# Designing an antibody Fv against a MaoC/PaaZ domain protein

Our target was a MaoC/PaaZ C-terminal domain-containing protein from Bacillaceae.

Target sequence: MSPTSMISHRLIFSKQDIRDYAEVSGDFNPIHLSEKDAKRMGFKACLVHGMLVMGRIGAVCRAQLGIEAFIKDYDIRFQAPVYVESPYELELEMEGHELSFHLYSKAGSSVIKGKTKINTSRMEDHHEW

Starting Fv, with heavy chain (HC) and light chain (LC) each numbered sequentially: VH: EVQLVESGGGLVQPGGSLRLSCAASGFEEDVLAMSWVRQAPGKGLEWVATIDLDEGEIYYLDSVKGRFTISRDSSKNTLYLQMNSLRAEDTAVYYCAPLEDGRFDYWGQGTLVTVSS VL: DIQMTQSPSSLSASVGDRVTITCKASQNVYYPLAWYQQKPGKAPKTLIYLSSILDTGVPSRFSGSGSGTDFTLTISSLQPEDFATYFCLQVYGFPWTFGQGTKVEIK

Co-folded model of the target and the binder:
């Protein structure tokens, strides 16, 4: 019996991902699309749109767990920006009816911390994480 | 430990000049941009100038453009602000601060510039 | 230039009160907005950046929200060390501009 399942998933957001999201969302802020403008604002690289990051985390959760854990009632905090073309590690942990998720940089620094409650009926095919 | 120490402030007459220095140390990574920010006595904060330490681009507040020159000595990790043609409205505490991730995360103690007859 | 207007200019509050300070931009600045705390005779200290990210070591009673033109700093339960002046800063466009400040005083 697995006590608490932990799933780790590598995330990286390509420049093409950002261009595609800008087209769909209408958010063409240069901080996401122009390295010169991002550096002018003191960032090391272009930033990923916050909503794109959240959408990708939701997609990973759905694929791994068969649930829509991010629909309504989750508590999330960004602790650092997410950079385009940089690798991140998403850790998912299921304990009872609570899904915790943490996004870490390659160096191990916490970037996003969050949790949500899920309905057991939404775990119909999987209780493993 | 990050340290920023401003110096070179003082009392000067209108039309005079001063050169401010900011000695920077303790940064673990290269700083991408350095700025001067000022605060007149009892007033709010005002951005003055920025130098990009990667490509060397320089930006000034319009009211100081042509009078102030920001520069850097990379061998000494020192930022300068040459202030010429000083006016009474330039009276302020001047801070140097690196810009990182869209904010000034470290500030020196400031150096007071007083422009008065 | 982008003007940043804070409200209120000052307020009096008691320890334990919830405090809300707003900052309004004269045009869209998207997210690169920071909040600073400054005590008399001291340099400013970062609280919030990118509108809502807490800087390292800042207590969780501080929170930031908003995007575009309307931004809010909230202190959920005011502490004695929180009596200070608060500033917002936009770094979306040059010249970078601060709000005029909000002084939070003990009642």
């Amino acid at each position: 019996m697995s006590p608490t399942s932990m799933i780790s998933h590598r995330l990286i957001f390509s420049k093409q991902d950002i261009r595609d999201y800008a087209e769909v969302s209408g958010d063409f802020n240069p901080i996401h699309l122009s390295e010169k403008d991002a550096k002018r604002m003191g960032f090391k690289a272009c930033l990923v749109h916050g909503m794109l990051v959240m959408g990708r985390i939701g997609a990973v959760c759905r694929a791994q767990l068969g649930i829509e854990a991010f629909i309504k009632d989750y508590d999330i905090r960004f602790q650092a920006p997410v950079y385009v073309e940089s690798p991140y590690e998403l850790e998912l942990e299921m304990e009872g009816h609570e899904l915790s998720f943490h996004l870490y940089s390659k160096a191990g620094s916490s970037v996003i911390k969050g949790k949500t409650k899920i309905n057991t009926s939404r775990m119909e095919d999987h209780h493993e994480w | 430990e990050v340290q920023l120490v401003e110096s070179g402030g003082g009392l000067v007459q209108p039309g005079g000049s001063l050169r401010l220095s900011c000695a920077a140390s303790g940064f673990e990574e290269d700083v991408l941009a350095m700025s001067w920010v000022r605060q007149a006595p009892g007033k709010g904060l005002e951005w003055v100038a920025t130098i990009d330490l990667d490509e060397g681009e320089i930006y000034y507040l319009d009211s100081v453009k042509g009078r102030f020159t920001i520069s850097r000595d990379s061998s000494k990790n020192t930022l300068y602000l040459q202030m010429n043609s000083l006016r009474a409205e330039d009276t302020a505490v001047y801070y140097c601060a690196p810009l990182e991730d869209g904010r000034f995360d470290y500030w020196g103690q400031g150096t007071l510039v007083t422009v008065s007859s | 230039d982008i003007q940043m207007t804070q409200s209120p200019s000052s307020l009096s509050a008691s320890v334990g009160d919830r405090v809300t300070i707003t900052c309004k931009a004269s045009q869209n600045v998207y997210y690169p907005l920071a909040w600073y705390q400054q005590k008399p005779g001291k340099a400013p200290k970062t609280l919030i950046y990118l509108s809502s990210i807490l800087d390292t070591g800042v207590p969780s009673r501080f929170s930031g929200s908003g995007s575009g033109t309307d931004f809010t700093l909230t202190i959920s339960s005011l502490q004695p060390e929180d009596f200070a002046t608060y500033f917002c800063l936009q770094v979306y466009g040059f010249p970078w501009t601060f709000g005029q400040g909000t002084k939070v005083e003990i009642k």

Every structure and every statement about binding here comes from prediction, not measurement.

## LC F94Y

Let's begin in CDR-L3, where LC F94Y was predicted to be neutral. Both rings lay against target R40, and the added hydroxyl found no hydrogen-bond partner on the target. A few contacts shifted elsewhere, to no net effect, so the starting design remained the parent sequence.

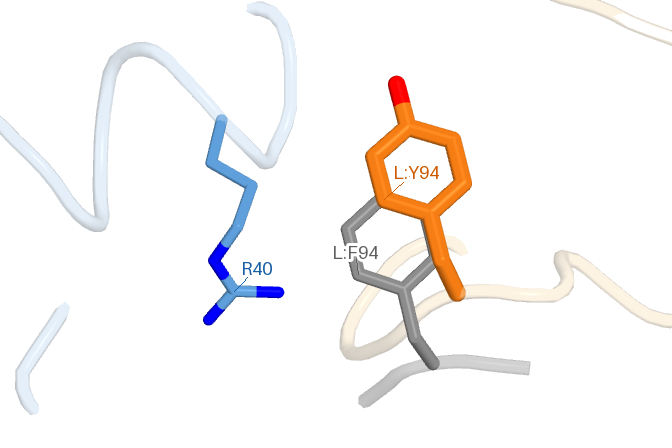
LC F94Y beside target R40, with the old side chain in gray, the new one in orange and target residues in blue. These views use one predicted model apiece and draw its polar contacts as dashes; a bond that most other predictions lack is treated as absent in the text.

## HC A33L

Over in CDR-H1, HC A33L outperformed the parent sequence in silico. Alanine had made no steady contact, whereas leucine reached target R40. Around it, HC E55 gained a salt bridge to target K39 and HC Y59 a hydrogen bond to R40, although some contacts were lost, including the bridge from HC E57 to target K36. The longer side chain plausibly filled spare room beside the target helix. This design became the parent sequence.

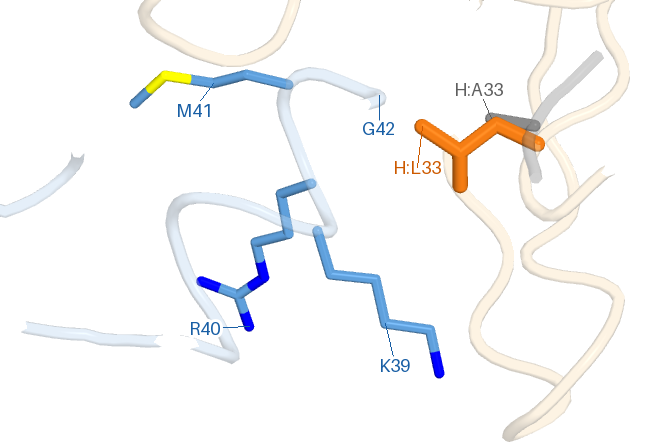
HC A33L with target K39, R40, M41 and G42.

## HC L33F

What about a ring at that position? HC L33F was predicted to weaken binding. Phenylalanine settled against target G42 instead of R40. HC Y59 lost its hydrogen bond to R40, and HC L99 and G102 lost their contacts with target M41. Despite some new packing, the rigid ring seemed to disturb its neighbours, and leucine stayed.

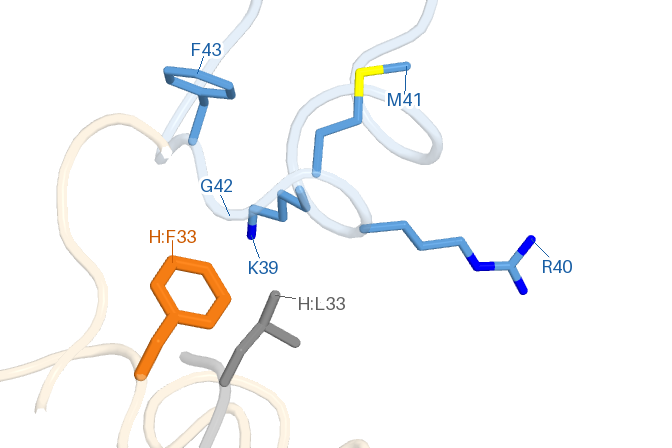
HC L33F with target residues K39 through F43.

## HC D52Y

In CDR-H2, HC D52Y was predicted to be beneficial. The aspartate had had no steady partner on the target. Tyrosine packed against target K39 and R40 and hydrogen-bonded to their backbone. Think of lysine and arginine as long hydrocarbon stalks with charged tips: a ring can rest on the stalks while leaving the tips available.

Indeed, HC E57 now formed a salt bridge with K39. HC L32 also gained packing on target G42 and F43, while HC L33 and Y59 let go of R40. We carried Y52 forward alongside L33.

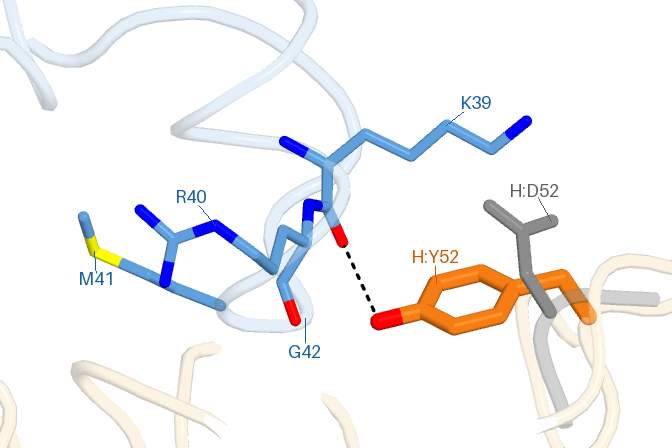
HC D52Y with target K39, R40, M41 and G42.

## HC Y52K

With HC Y52K, the design underperformed in silico. Lysine only grazed target K39, giving up the tyrosine's packing and backbone hydrogen bonds, and a salt bridge from HC D54 to K39 disappeared too. A flexible, positive side chain was probably a poor substitute for a ring beside two positive target residues. The parent sequence kept its tyrosine.

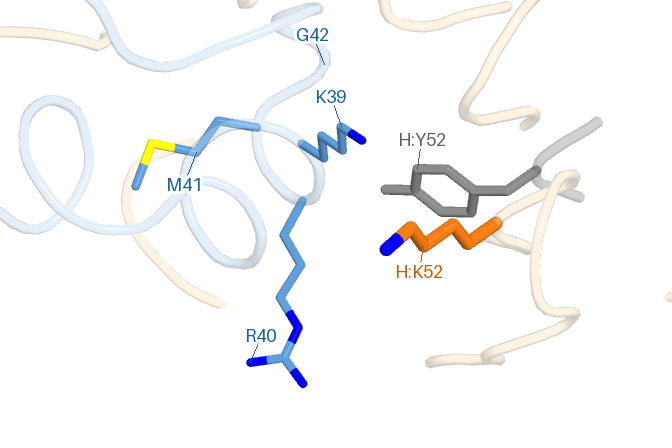
HC Y52K with target K39, R40, M41 and G42.

## HC D101F

Moving to CDR-H3, HC D101F was predicted to be deleterious. Phenylalanine preserved the backbone hydrogen bond to target G42 and the packing on target F43 and P81. But where aspartate had hydrogen-bonded to target Y83, the ring could only lean against it. Notice that aromatic surroundings did not guarantee a welcome for another ring: the polar link apparently mattered more. We kept D101.

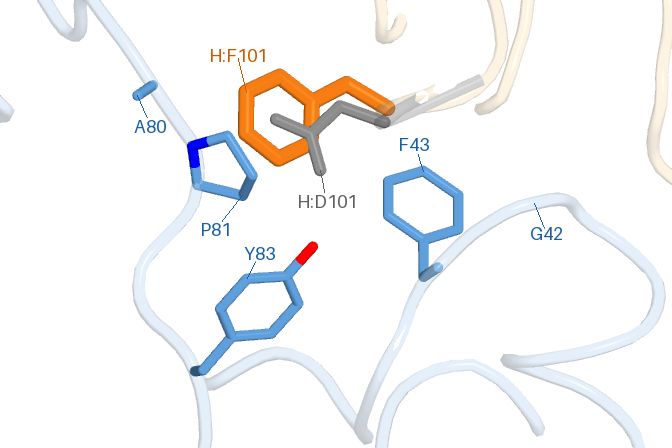
HC D101F with target G42, F43, A80, P81 and Y83.

## HC L33F with Y52 in place

On this newer background, HC L33F again underperformed the parent sequence in silico. Leucine by now only brushed target G42, while phenylalanine packed against K39, R40 and G42. However, HC Y52 lost its packing on R40, and HC L32 lost G42 and F43. In both backgrounds, then, the ring appeared to make its contacts at its neighbours' expense, and it was not adopted.

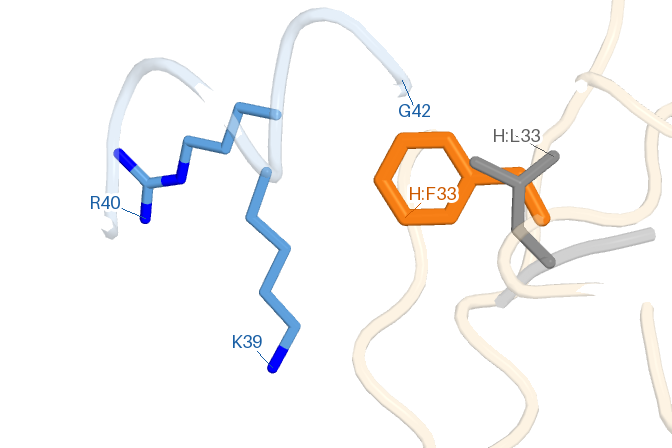
HC L33F with target K39, R40 and G42.

## LC I53V

Trimming a CDR-L2 side chain with LC I53V was predicted to weaken binding. Isoleucine had spanned target F78, Q79 and A80, where a strand runs into a loop. Valine, one carbon shorter, still met F78 and Q79 but no longer reached A80. That lost hydrophobic coverage was the likely cost, so isoleucine remained.

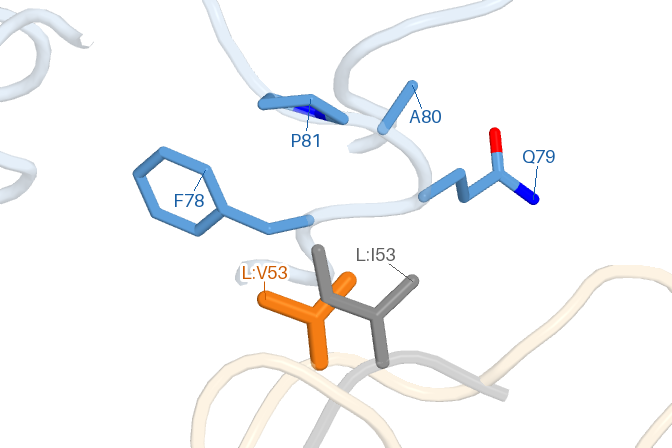
LC I53V with target F78, Q79, A80 and P81.

## LC F94Y with HC L33 and Y52 in place

Revisited here, LC F94Y was again predicted to be neutral. Either ring rested on target R40. Nearby, LC Y31 exchanged its packing on target H32 for a hydrogen bond to target D27, with no evident net benefit. The parent sequence was unchanged.

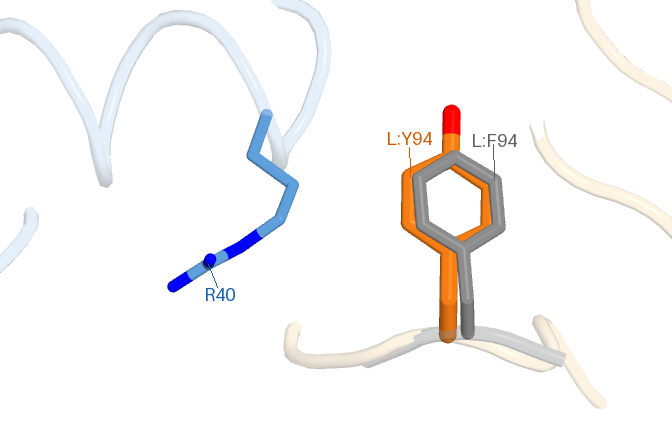
LC F94Y beside target R40.

## LC G93V

One position earlier, LC G93V performed on a par with the parent sequence in silico. Glycine had made no steady contact, and valine merely skimmed target R40, while HC L32 lost its packing on target F43. The loop seemed to have room for a side chain but little for it to do. Glycine stayed.

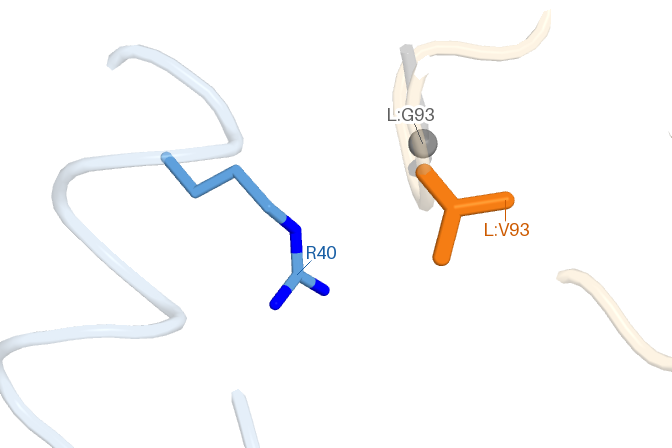
LC G93V beside target R40.

## LC Y31N

In CDR-L1, LC Y31N was predicted to strengthen binding. Tyrosine had packed against target H32, whereas the smaller asparagine hydrogen-bonded to target N29. Two amides make natural partners, since each can both donate and accept. LC P32 also gained packing on target M41, and LC Y92 on target P30, suggesting that shedding the ring let the light-chain loops settle closer. This mutation joined the parent sequence.

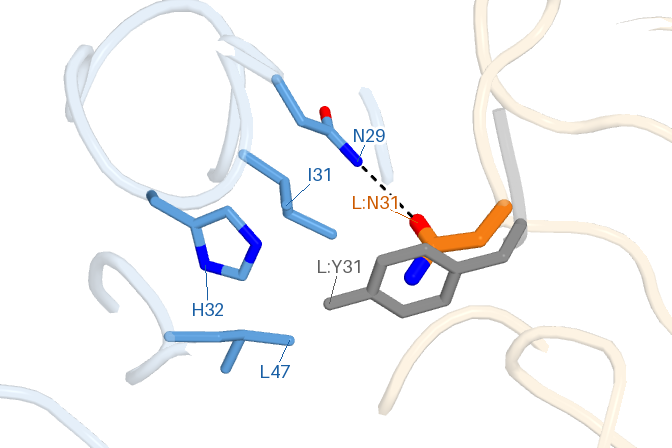
LC Y31N with target N29, I31, H32 and L47.

## HC G102Y

Back in CDR-H3, HC G102Y was predicted to be strongly deleterious. Glycine had sat in glancing contact with target M41, G42 and F43. Tyrosine packed against target I31, M41 and F43, which sounds attractive until you look at the neighbours. HC D101 lost its backbone hydrogen bond to G42, HC Y52 lost its bond to the K39 backbone, and HC L32 came off F43.

The likely lesson is that glycine's small size, and perhaps its backbone freedom, allowed a close approach that a ring obstructed. We retained G102.

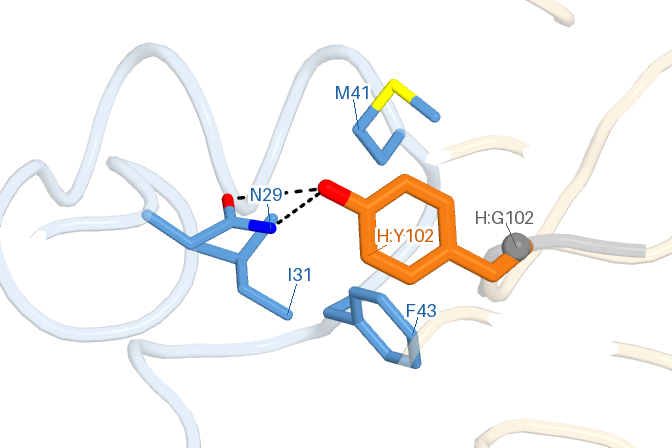
HC G102Y with target N29, I31, M41 and F43, and the old binder laid onto the new pose.

## HC Y52W

Enlarging the CDR-H2 ring with HC Y52W was predicted to leave binding about the same. Tryptophan still packed against target K39 and R40 and hydrogen-bonded to the K39 backbone, though not to that of R40. HC E57 moved its salt bridge from K39 to R40, and HC Y59 gained a hydrogen bond to R40 as LC Y92 lost one. Set beside aspartate and lysine, this suggested that the position favored an aromatic able to donate a hydrogen bond. With nothing gained overall, tyrosine stayed.

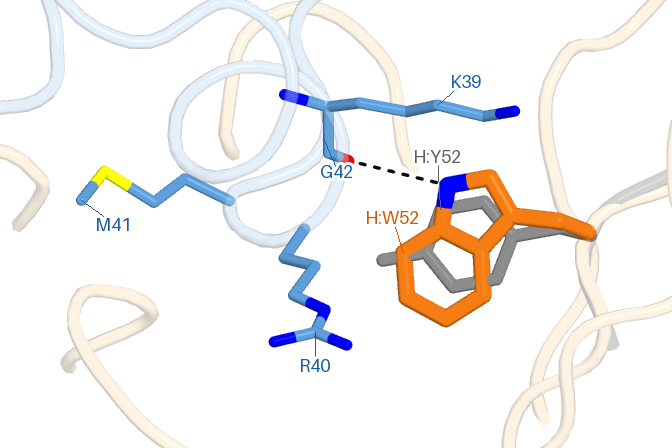
HC Y52W with target K39, R40, M41 and G42.

## LC F94Y with LC N31 in place

On the updated light chain, LC F94Y once more matched the parent sequence in silico. The ring stayed against target R40, and HC D101 picked up some packing on target Y83. Across these backgrounds the hydroxyl appeared to be dispensable, and we kept phenylalanine.

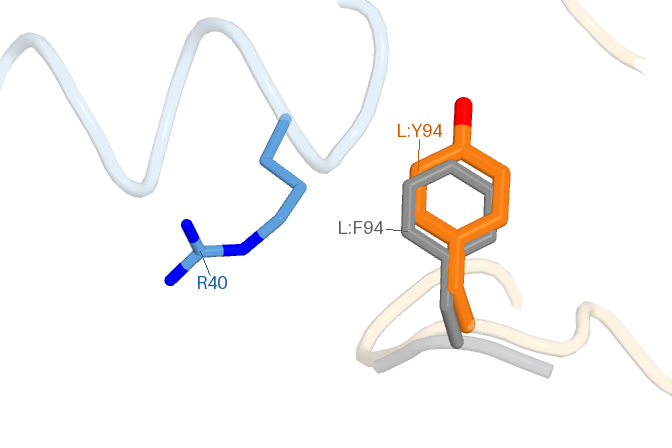
LC F94Y beside target R40.

## HC L99Q

A polar replacement in CDR-H3, HC L99Q, was predicted to be neutral. Leucine had packed against target G42. Glutamine instead hydrogen-bonded to the backbone of target M41, and HC G102 gained a backbone hydrogen bond to G42. The new polar contacts may simply have offset the lost packing. The parent sequence kept leucine.

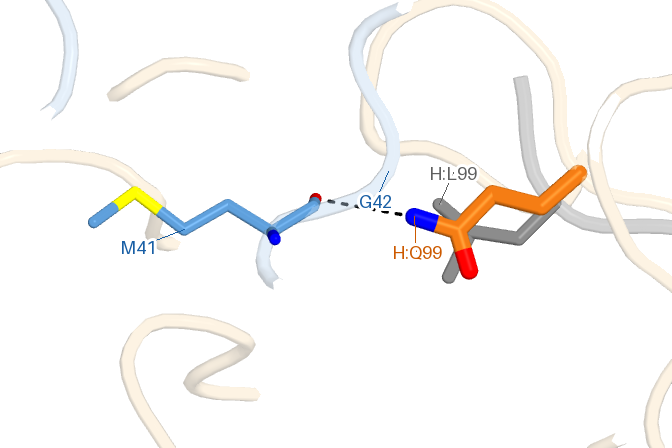
HC L99Q with target M41 and G42.

## LC L50Y

In CDR-L2, LC L50Y was predicted to be deleterious. Leucine had nestled against target F43, L47 and P81. Tyrosine kept F43 and L47 but reached toward target I31 in place of P81. Meanwhile, the hydrogen bond from LC N31 to target N29 and the packing of LC Y92 on target P30 both vanished. The larger side chain probably unsettled the arrangement that had come with Y31N, and leucine was retained.

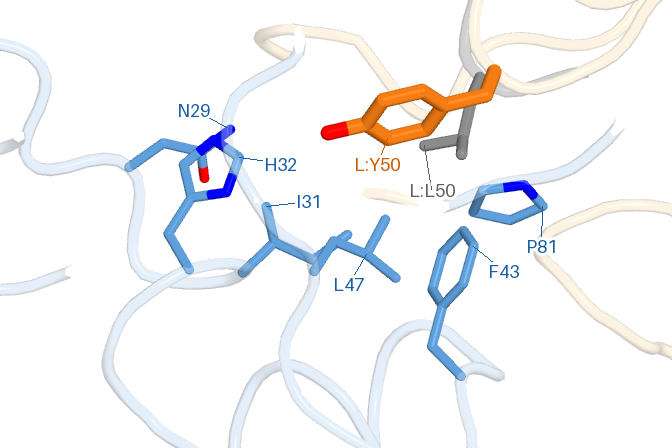
LC L50Y with target N29, I31, H32, F43, L47 and P81.

## The resulting design

The best design overall combined HC A33L/D52Y with LC Y31N. It far outperformed the starting design in silico, and its interface was predicted with confidence.

Final sequence: VH: EVQLVESGGGLVQPGGSLRLSCAASGFEEDVLLMSWVRQAPGKGLEWVATIYLDEGEIYYLDSVKGRFTISRDSSKNTLYLQMNSLRAEDTAVYYCAPLEDGRFDYWGQGTLVTVSS VL: DIQMTQSPSSLSASVGDRVTITCKASQNVYNPLAWYQQKPGKAPKTLIYLSSILDTGVPSRFSGSGSGTDFTLTISSLQPEDFATYFCLQVYGFPWTFGQGTKVEIK

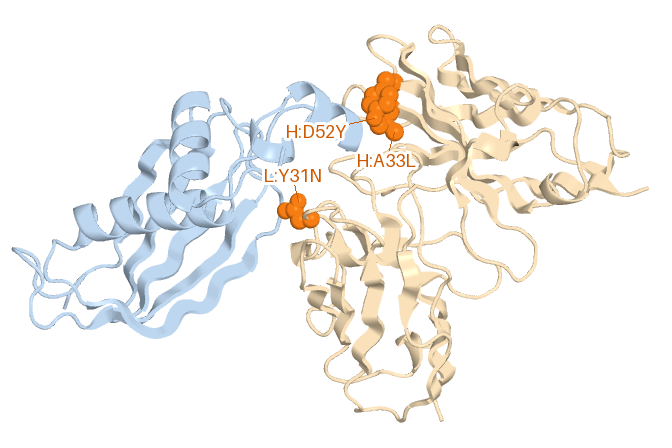
The whole final complex, with the target in pale blue, the binder in pale orange and side chains that differ from the start as orange spheres.

## What this target wants from a binder

So what should you take away? The predictions centre on target K39 through K44, where a helix gives way to a loop. They favor a hydrogen-bonding aromatic, tyrosine or tryptophan, at HC 52 against K39 and R40, and leucine over alanine or phenylalanine at HC 33. Acidic residues surround this patch in the final model: HC D54, E55 and E57 pair with K39, and HC E29 with K44. HC L32 packs along the same stretch.

In CDR-H3, the predictions favor a close backbone approach to target G42, with aspartate at HC 101 to hydrogen-bond to target Y83 and glycine at HC 102 to leave room.

On the light chain, they favor a small amide at LC 31 for target N29, leucine at LC 50 for target F43, L47 and P81, and isoleucine at LC 53 to cover target F78 through P81. LC Y92 lies against target P30 and M41, and either phenylalanine or tyrosine at LC 94 can rest on target R40. LC 93 and HC 99 also tolerated the substitutions tried.

The predictions argue against lysine at HC 52, shortening LC 53, and rings at HC 33, HC 101, LC 50 and especially HC 102. Those rings all touched the target, but each came with the loss of a hydrogen bond or a neighbour's packing, so judge a new side chain by what it displaces as well as by what it touches.